# Antibody Fv designs against an HNH domain-containing protein

The target is an HNH domain-containing protein from Mycobacteriaceae.

Target sequence: MCEQLGCGATTDLTVDHIIPLTESPELAHEPLNCRVLCRRHNAMRQDHCTDEEREAVLAAIAARKARRARMA

Starting Fv, numbered sequentially along each chain: VH: QVQLQQSGAELARPGASVKLSCKASGYTFTNYIIQWLKQRPGQGLEWIGAINPNDGMTKFTQKFKDKATLTADKSSTTAYMQLSSLASEDSAVYYCARELLFRYSTGYWGQGTTLTVSS VL: QAVVTQESALTTSPGETVTLTCRSSTGAITEDDIVNWVQEKPDHLFTGLIGGPGYRIPGVPARFSGSLIGDKAALIITGAQTEDEAIYFCALYVNSIWVFGGGTKLTVL

All structures and binding outcomes here are computed predictions, not measurements.

## Design 1: heavy-chain N52W+N54I

The heavy-chain N52W+N54I variant is predicted to perform on par with the incumbent, the starting Fv. In CDR-H2, N52 only grazes target Q4 and L5, and N54 has no stable partner. The tryptophan rests against target Q4 and the isoleucine against target M44. These added contacts bring no clear benefit, and neither substitution is kept.

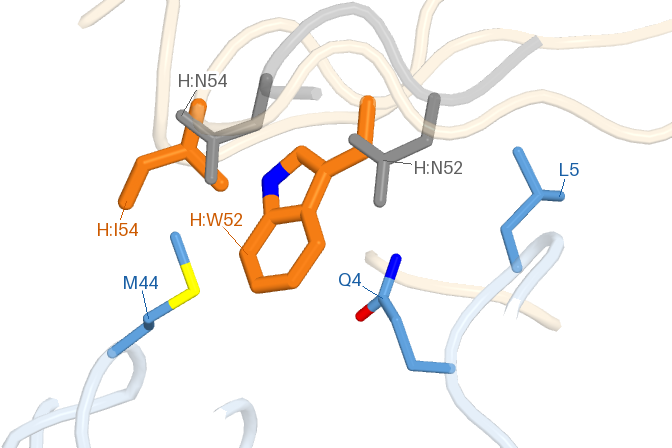
Heavy-chain N52W+N54I, with old side chains in gray, new ones in orange and target Q4, L5 and M44 in blue. Only one of the repeated predictions is pictured each time, with dashes for its possible hydrogen bonds; a bond that most other predictions lack is treated as absent in the text.

## Design 2: light-chain E31D+P58K

Light-chain E31D+P58K is a predicted improvement on the incumbent. In CDR-L1, E31 forms a salt bridge with target R68, whereas the shorter D31 pairs with R64, R67 and R68 and adds a backbone hydrogen bond to R64. In CDR-L2, P58 only brushes target E55, whereas K58 forms a salt bridge with it. Both complement charges on the target's helical surface, which plausibly explains the gain, though their shares cannot be separated. Both carry forward.

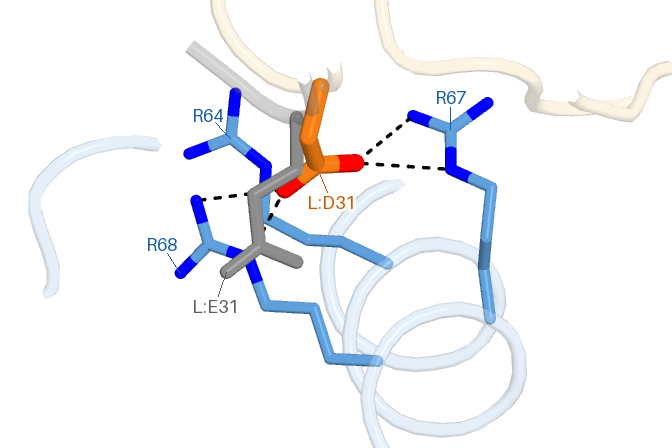
Light-chain E31D with target R64, R67 and R68.

## Design 3: heavy-chain D55V+Y104T

Introducing heavy-chain D55V+Y104T severely impairs predicted binding. In the incumbent, Y104 in CDR-H3 hydrogen-bonds to the backbone of target L32 and covers A56, V57 and A60, while D55 in CDR-H2 skims target H41 and M44. The variant cannot be placed reliably on the target. Threonine probably lacks the tyrosine's reach, but either substitution could contribute. Both are dropped.

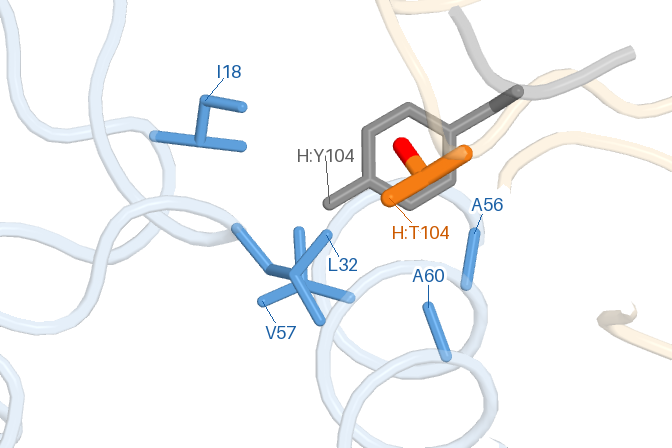
Heavy-chain Y104T with target L32, A56, V57 and A60.

## Design 4: heavy-chain R103I

The heavy-chain R103I variant is predicted to perform better than the incumbent. The CDR-H3 arginine hydrogen-bonds to the backbone of target P31 and C34. Isoleucine instead lies against the target helix at E53, A56 and V57, where a compact hydrophobic side chain likely suits the alanine and valine. Nearby, heavy-chain Y32 switches from target E53 to T50. R103I joins the incumbent.

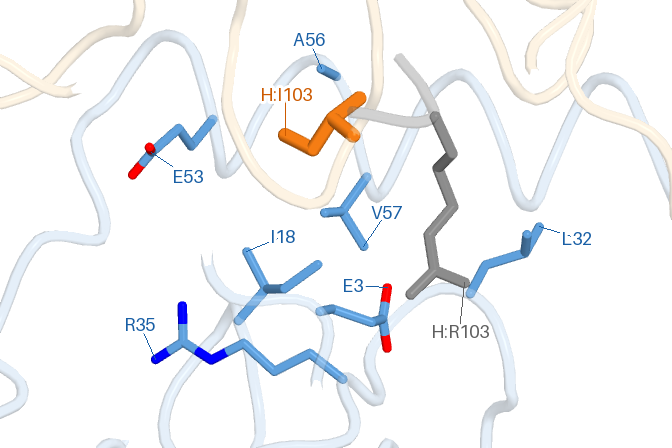
Heavy-chain R103I with target I18, E53, A56 and V57.

## Design 5: heavy-chain F102D

Heavy-chain F102D is a large predicted regression from the incumbent. This CDR-H3 phenylalanine sits among target E3, I18, R35 and L37, and with aspartate no dependable binding mode emerges. A small charged group presumably cannot replace the ring's nonpolar packing, even with target R35 nearby. F102 stays.

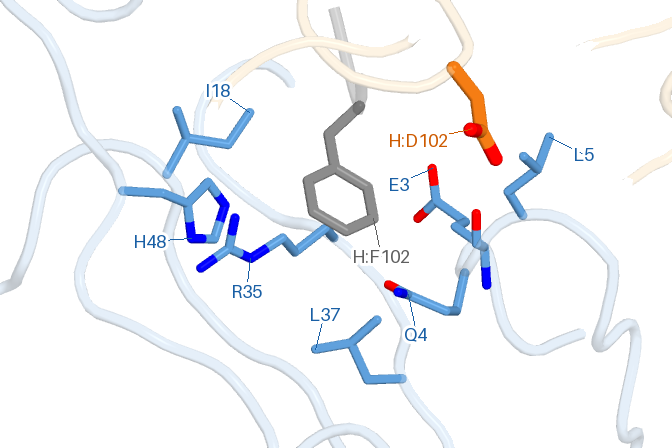
Heavy-chain F102D laid onto the incumbent's pose, with target E3, I18, R35 and L37.

## Design 6: heavy-chain D55N+L101P+Y104L

Together, heavy-chain D55N+L101P+Y104L sharply weaken modelled binding. N55 preserves the aspartate's hydrogen bond to target Q4. In CDR-H3, P101 loses the leucine's faint contact with target E3, Q4 and L5, and L104 loses the hydrogen bond that Y104 now makes to target E3. That loss or proline's backbone constraint could be responsible. None is kept.

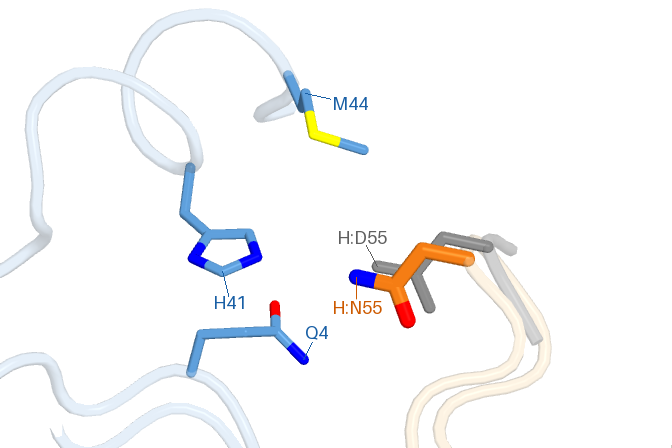
Heavy-chain D55N with target Q4, H41 and M44.

## Design 7: heavy-chain A50V+N54W+D55Q

The heavy-chain A50V+N54W+D55Q variant is computed to perform far worse than the incumbent. Within CDR-H2, position 50 still meets target L5 and position 55 still hydrogen-bonds to target Q4. W54, however, trades the asparagine's hydrogen bond to target Q46 for glancing contact with M44 and Q46. Added bulk may unsettle the loop's fit, but no single cause is isolated. The incumbent stands.

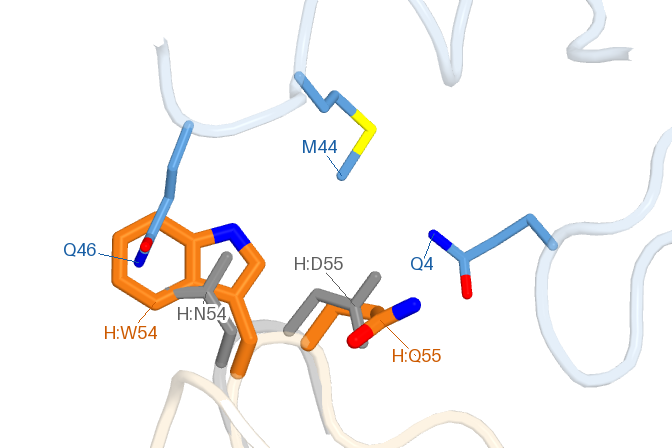
Heavy-chain N54W+D55Q with target Q4, M44 and Q46.

## Design 8: light-chain Y55V

Light-chain Y55V marks a steep predicted decline from the incumbent. The CDR-L2 tyrosine spans target A56, A59 and A60, while valine reaches only A59 and A60. These alanines make a flat helical surface that a broad ring probably covers better than a short, branched side chain. Y55 is retained.

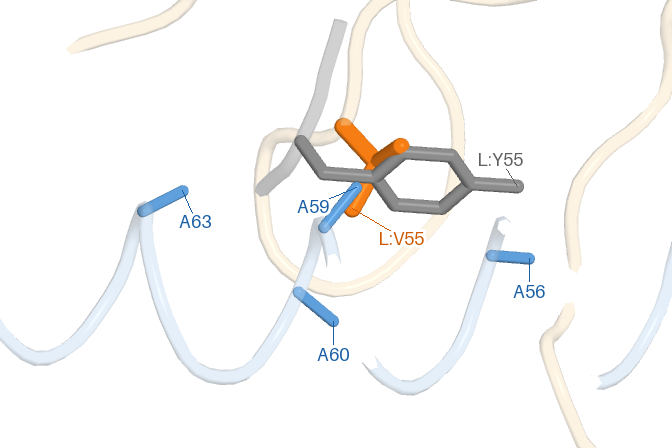
Light-chain Y55V with target A56, A59, A60 and A63.

## Design 9: light-chain Y55T

In this binder, light-chain Y55T greatly impairs predicted binding. Like valine, threonine keeps target A59 and A60 but lets go of A56. Its hydroxyl offers no rescue, which suggests that the tyrosine's size and shape are what matter. The incumbent is unchanged.

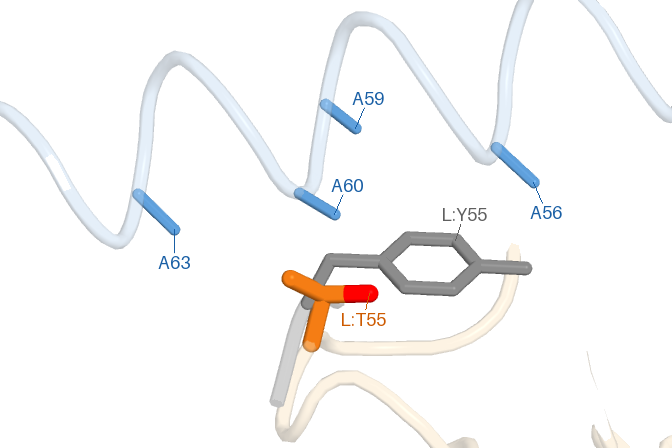
Light-chain Y55T with target A56, A59, A60 and A63.

## Design 10: heavy-chain A50L

The heavy-chain A50L variant is predicted to fare far worse than the incumbent. Leucine contacts target L5 as alanine does, but the Fv shifts on the target and heavy-chain N31 and Y32 lose target T50. A new salt bridge from heavy-chain D55 to target R40 does not compensate. The likely reading is that target L5 leaves room for only a small side chain, so A50 remains.

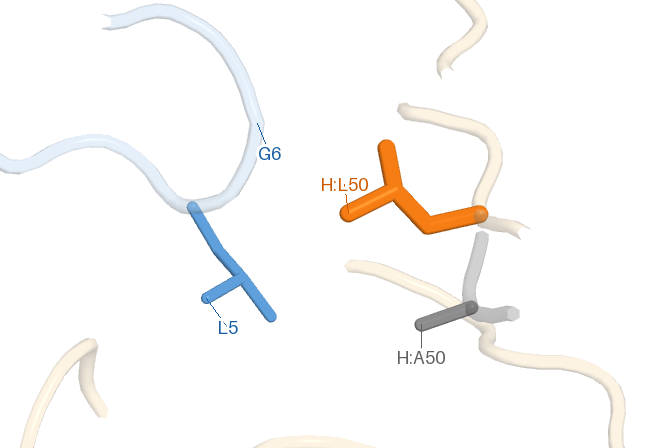
Heavy-chain A50L with target L5 and G6.

## Design 11: heavy-chain Y32H+A50V

Heavy-chain Y32H+A50V is a major computed regression from the incumbent. In CDR-H1, Y32 hydrogen-bonds to target T50 and E52, whereas histidine simply leans on target E53. V50 keeps the contact with target L5, but heavy-chain I33 loses it. This fits crowding at position 50, although the missing hydrogen bonds may also matter. Both substitutions are discarded.

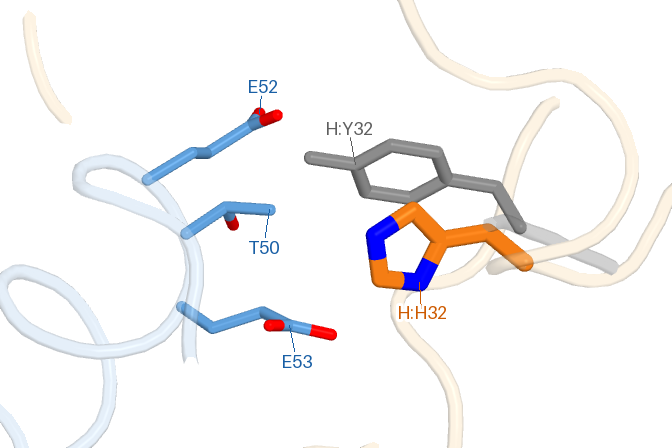
Heavy-chain Y32H with target T50, E52 and E53.

## Design 12: heavy-chain Y104L + light-chain P53F

Combining heavy-chain Y104L + light-chain P53F strongly impairs predicted binding. In the incumbent, Y104 hydrogen-bonds to target E3, while P53 in CDR-L2 sits against target A60 and makes a backbone hydrogen bond to target R67. The variant's placement is too uncertain to read contacts from. Leucine cannot supply the tyrosine's hydroxyl, and phenylalanine may crowd the helix. Neither is adopted.

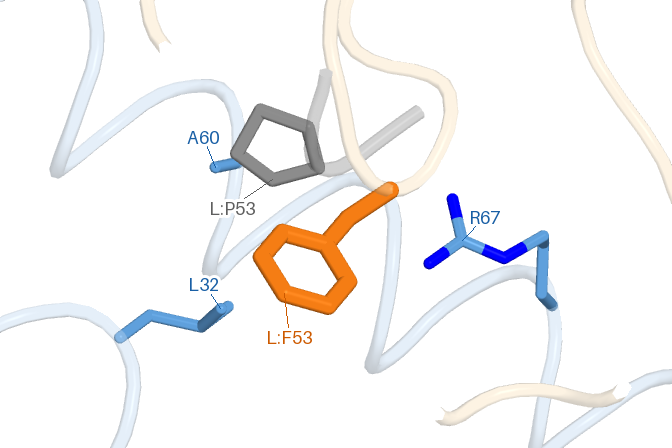
Light-chain P53F laid onto the incumbent's pose, with target L32, A60 and R67.

## Design 13: heavy-chain F102V + light-chain D31S

The heavy-chain F102V + light-chain D31S variant is expected to perform far worse than the incumbent. Valine removes the ring lodged among target E3, I18, R35 and L37, and serine removes the charge paired with target R67 and R68. No trustworthy complex results, so either loss could be the cause. The incumbent holds.

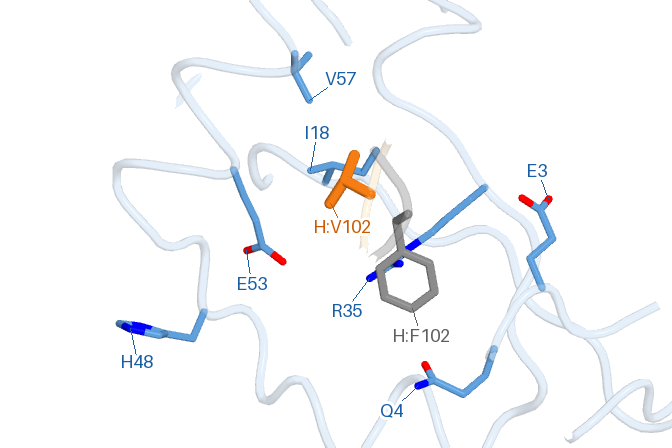
Heavy-chain F102V with target E3, Q4, I18 and R35.

## Design 14: heavy-chain Y32W+L101G

Heavy-chain Y32W+L101G is a large predicted step back from the incumbent. Y32 hydrogen-bonds to target T50 and E52, and L101 lightly contacts target E3, Q4 and L5. The variant has no reliable docked arrangement. Tryptophan may fit the tyrosine's site poorly, or glycine may loosen CDR-H3. Both are set aside.

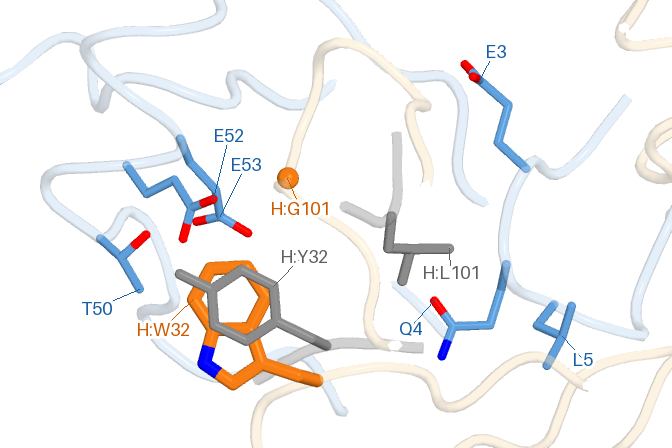
Heavy-chain Y32W+L101G laid onto the incumbent's pose, with target E3, Q4, L5, T50 and E52.

## Design 15: heavy-chain D55I+T58Y+L101V

Introducing heavy-chain D55I+T58Y+L101V improves predicted binding. I55 exchanges the aspartate's hydrogen bond to target Q4 for packing against Q4 and M44. Y58, also in CDR-H2, only skims target L5 and G6, as the threonine does. The marginal contact at position 101 moves from target E3, Q4 and L5 to E53.

Heavy-chain N52 gains a hydrogen bond to target Q4 and heavy-chain M57 settles against target L5 and C7, although heavy-chain N31 and Y32 lose target T50. A closer fit of CDR-H2 may explain the gain, but no substitution can be credited alone. All three carry forward.

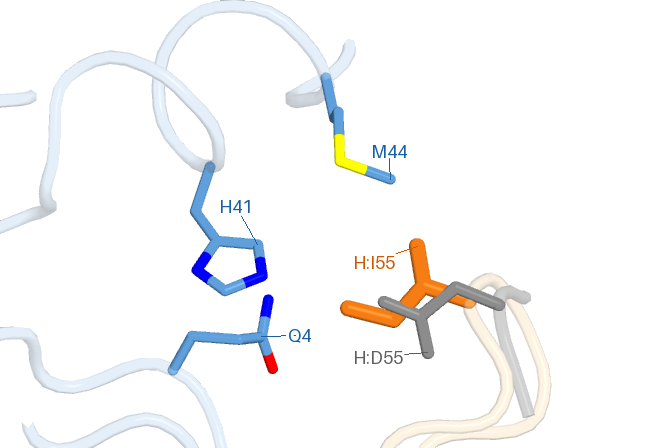
Heavy-chain D55I with target Q4, H41 and M44.

## Design 16: heavy-chain R98K

The heavy-chain R98K variant is predicted to perform far worse than the incumbent. R98 in CDR-H3 forms a salt bridge with target E52. Lysine keeps the charge but finds no lasting partner, and heavy-chain I103 loses target E53 and A56. Arginine's reach and broad guanidinium group appear necessary here, so R98 stays.

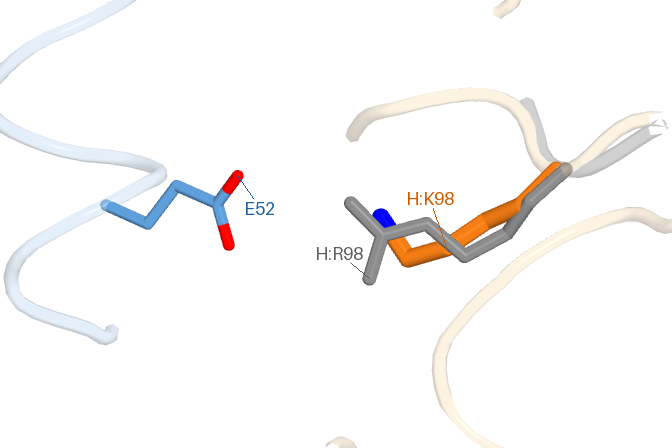
Heavy-chain R98K with target E52.

## Final design and what the target favors

Design 15 is the best overall, with a confidently modelled interface and far better predicted binding than the starting Fv. It carries heavy-chain D55I+T58Y+L101V+R103I and light-chain E31D+P58K.

Final Fv: VH: QVQLQQSGAELARPGASVKLSCKASGYTFTNYIIQWLKQRPGQGLEWIGAINPNIGMYKFTQKFKDKATLTADKSSTTAYMQLSSLASEDSAVYYCARELVFIYSTGYWGQGTTLTVSS VL: QAVVTQESALTTSPGETVTLTCRSSTGAITDDDIVNWVQEKPDHLFTGLIGGPGYRIKGVPARFSGSLIGDKAALIITGAQTEDEAIYFCALYVNSIWVFGGGTKLTVL

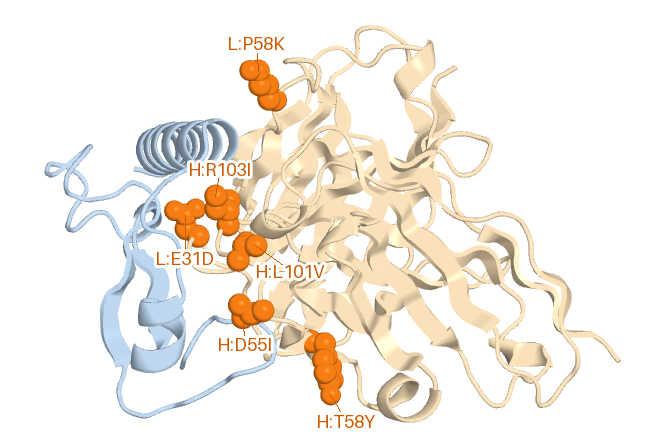
The final complex, with the target in pale blue, the binder in pale orange and side chains that differ from the start as orange spheres.

The predictions favor nonpolar packing flanked by matched charges. Single substitutions give the firmest guidance: a ring at heavy-chain 102 against target E3, Q4, R35 and L37, isoleucine at heavy-chain 103 against target I18, E53, A56 and V57, and tyrosine at light-chain 55 across target A56, A59 and A60. They also support arginine at heavy-chain 98 for target E52 and a small residue at heavy-chain 50 beside target L5.

Combined substitutions suggest, less certainly, aspartate at light-chain 31 for target R64, R67 and R68, lysine at light-chain 58 for target E55, and isoleucine at heavy-chain 55 near target Q4 and M44. They also favor keeping light-chain P53, along with heavy-chain Y32 and Y104, which hydrogen-bond to target E52 and E3 respectively.

The predictions argue against shrinking the interface aromatics, enlarging heavy-chain A50 or treating lysine as a stand-in for heavy-chain R98. Proline and glycine at heavy-chain 101 are suspect too, though neither is tested alone.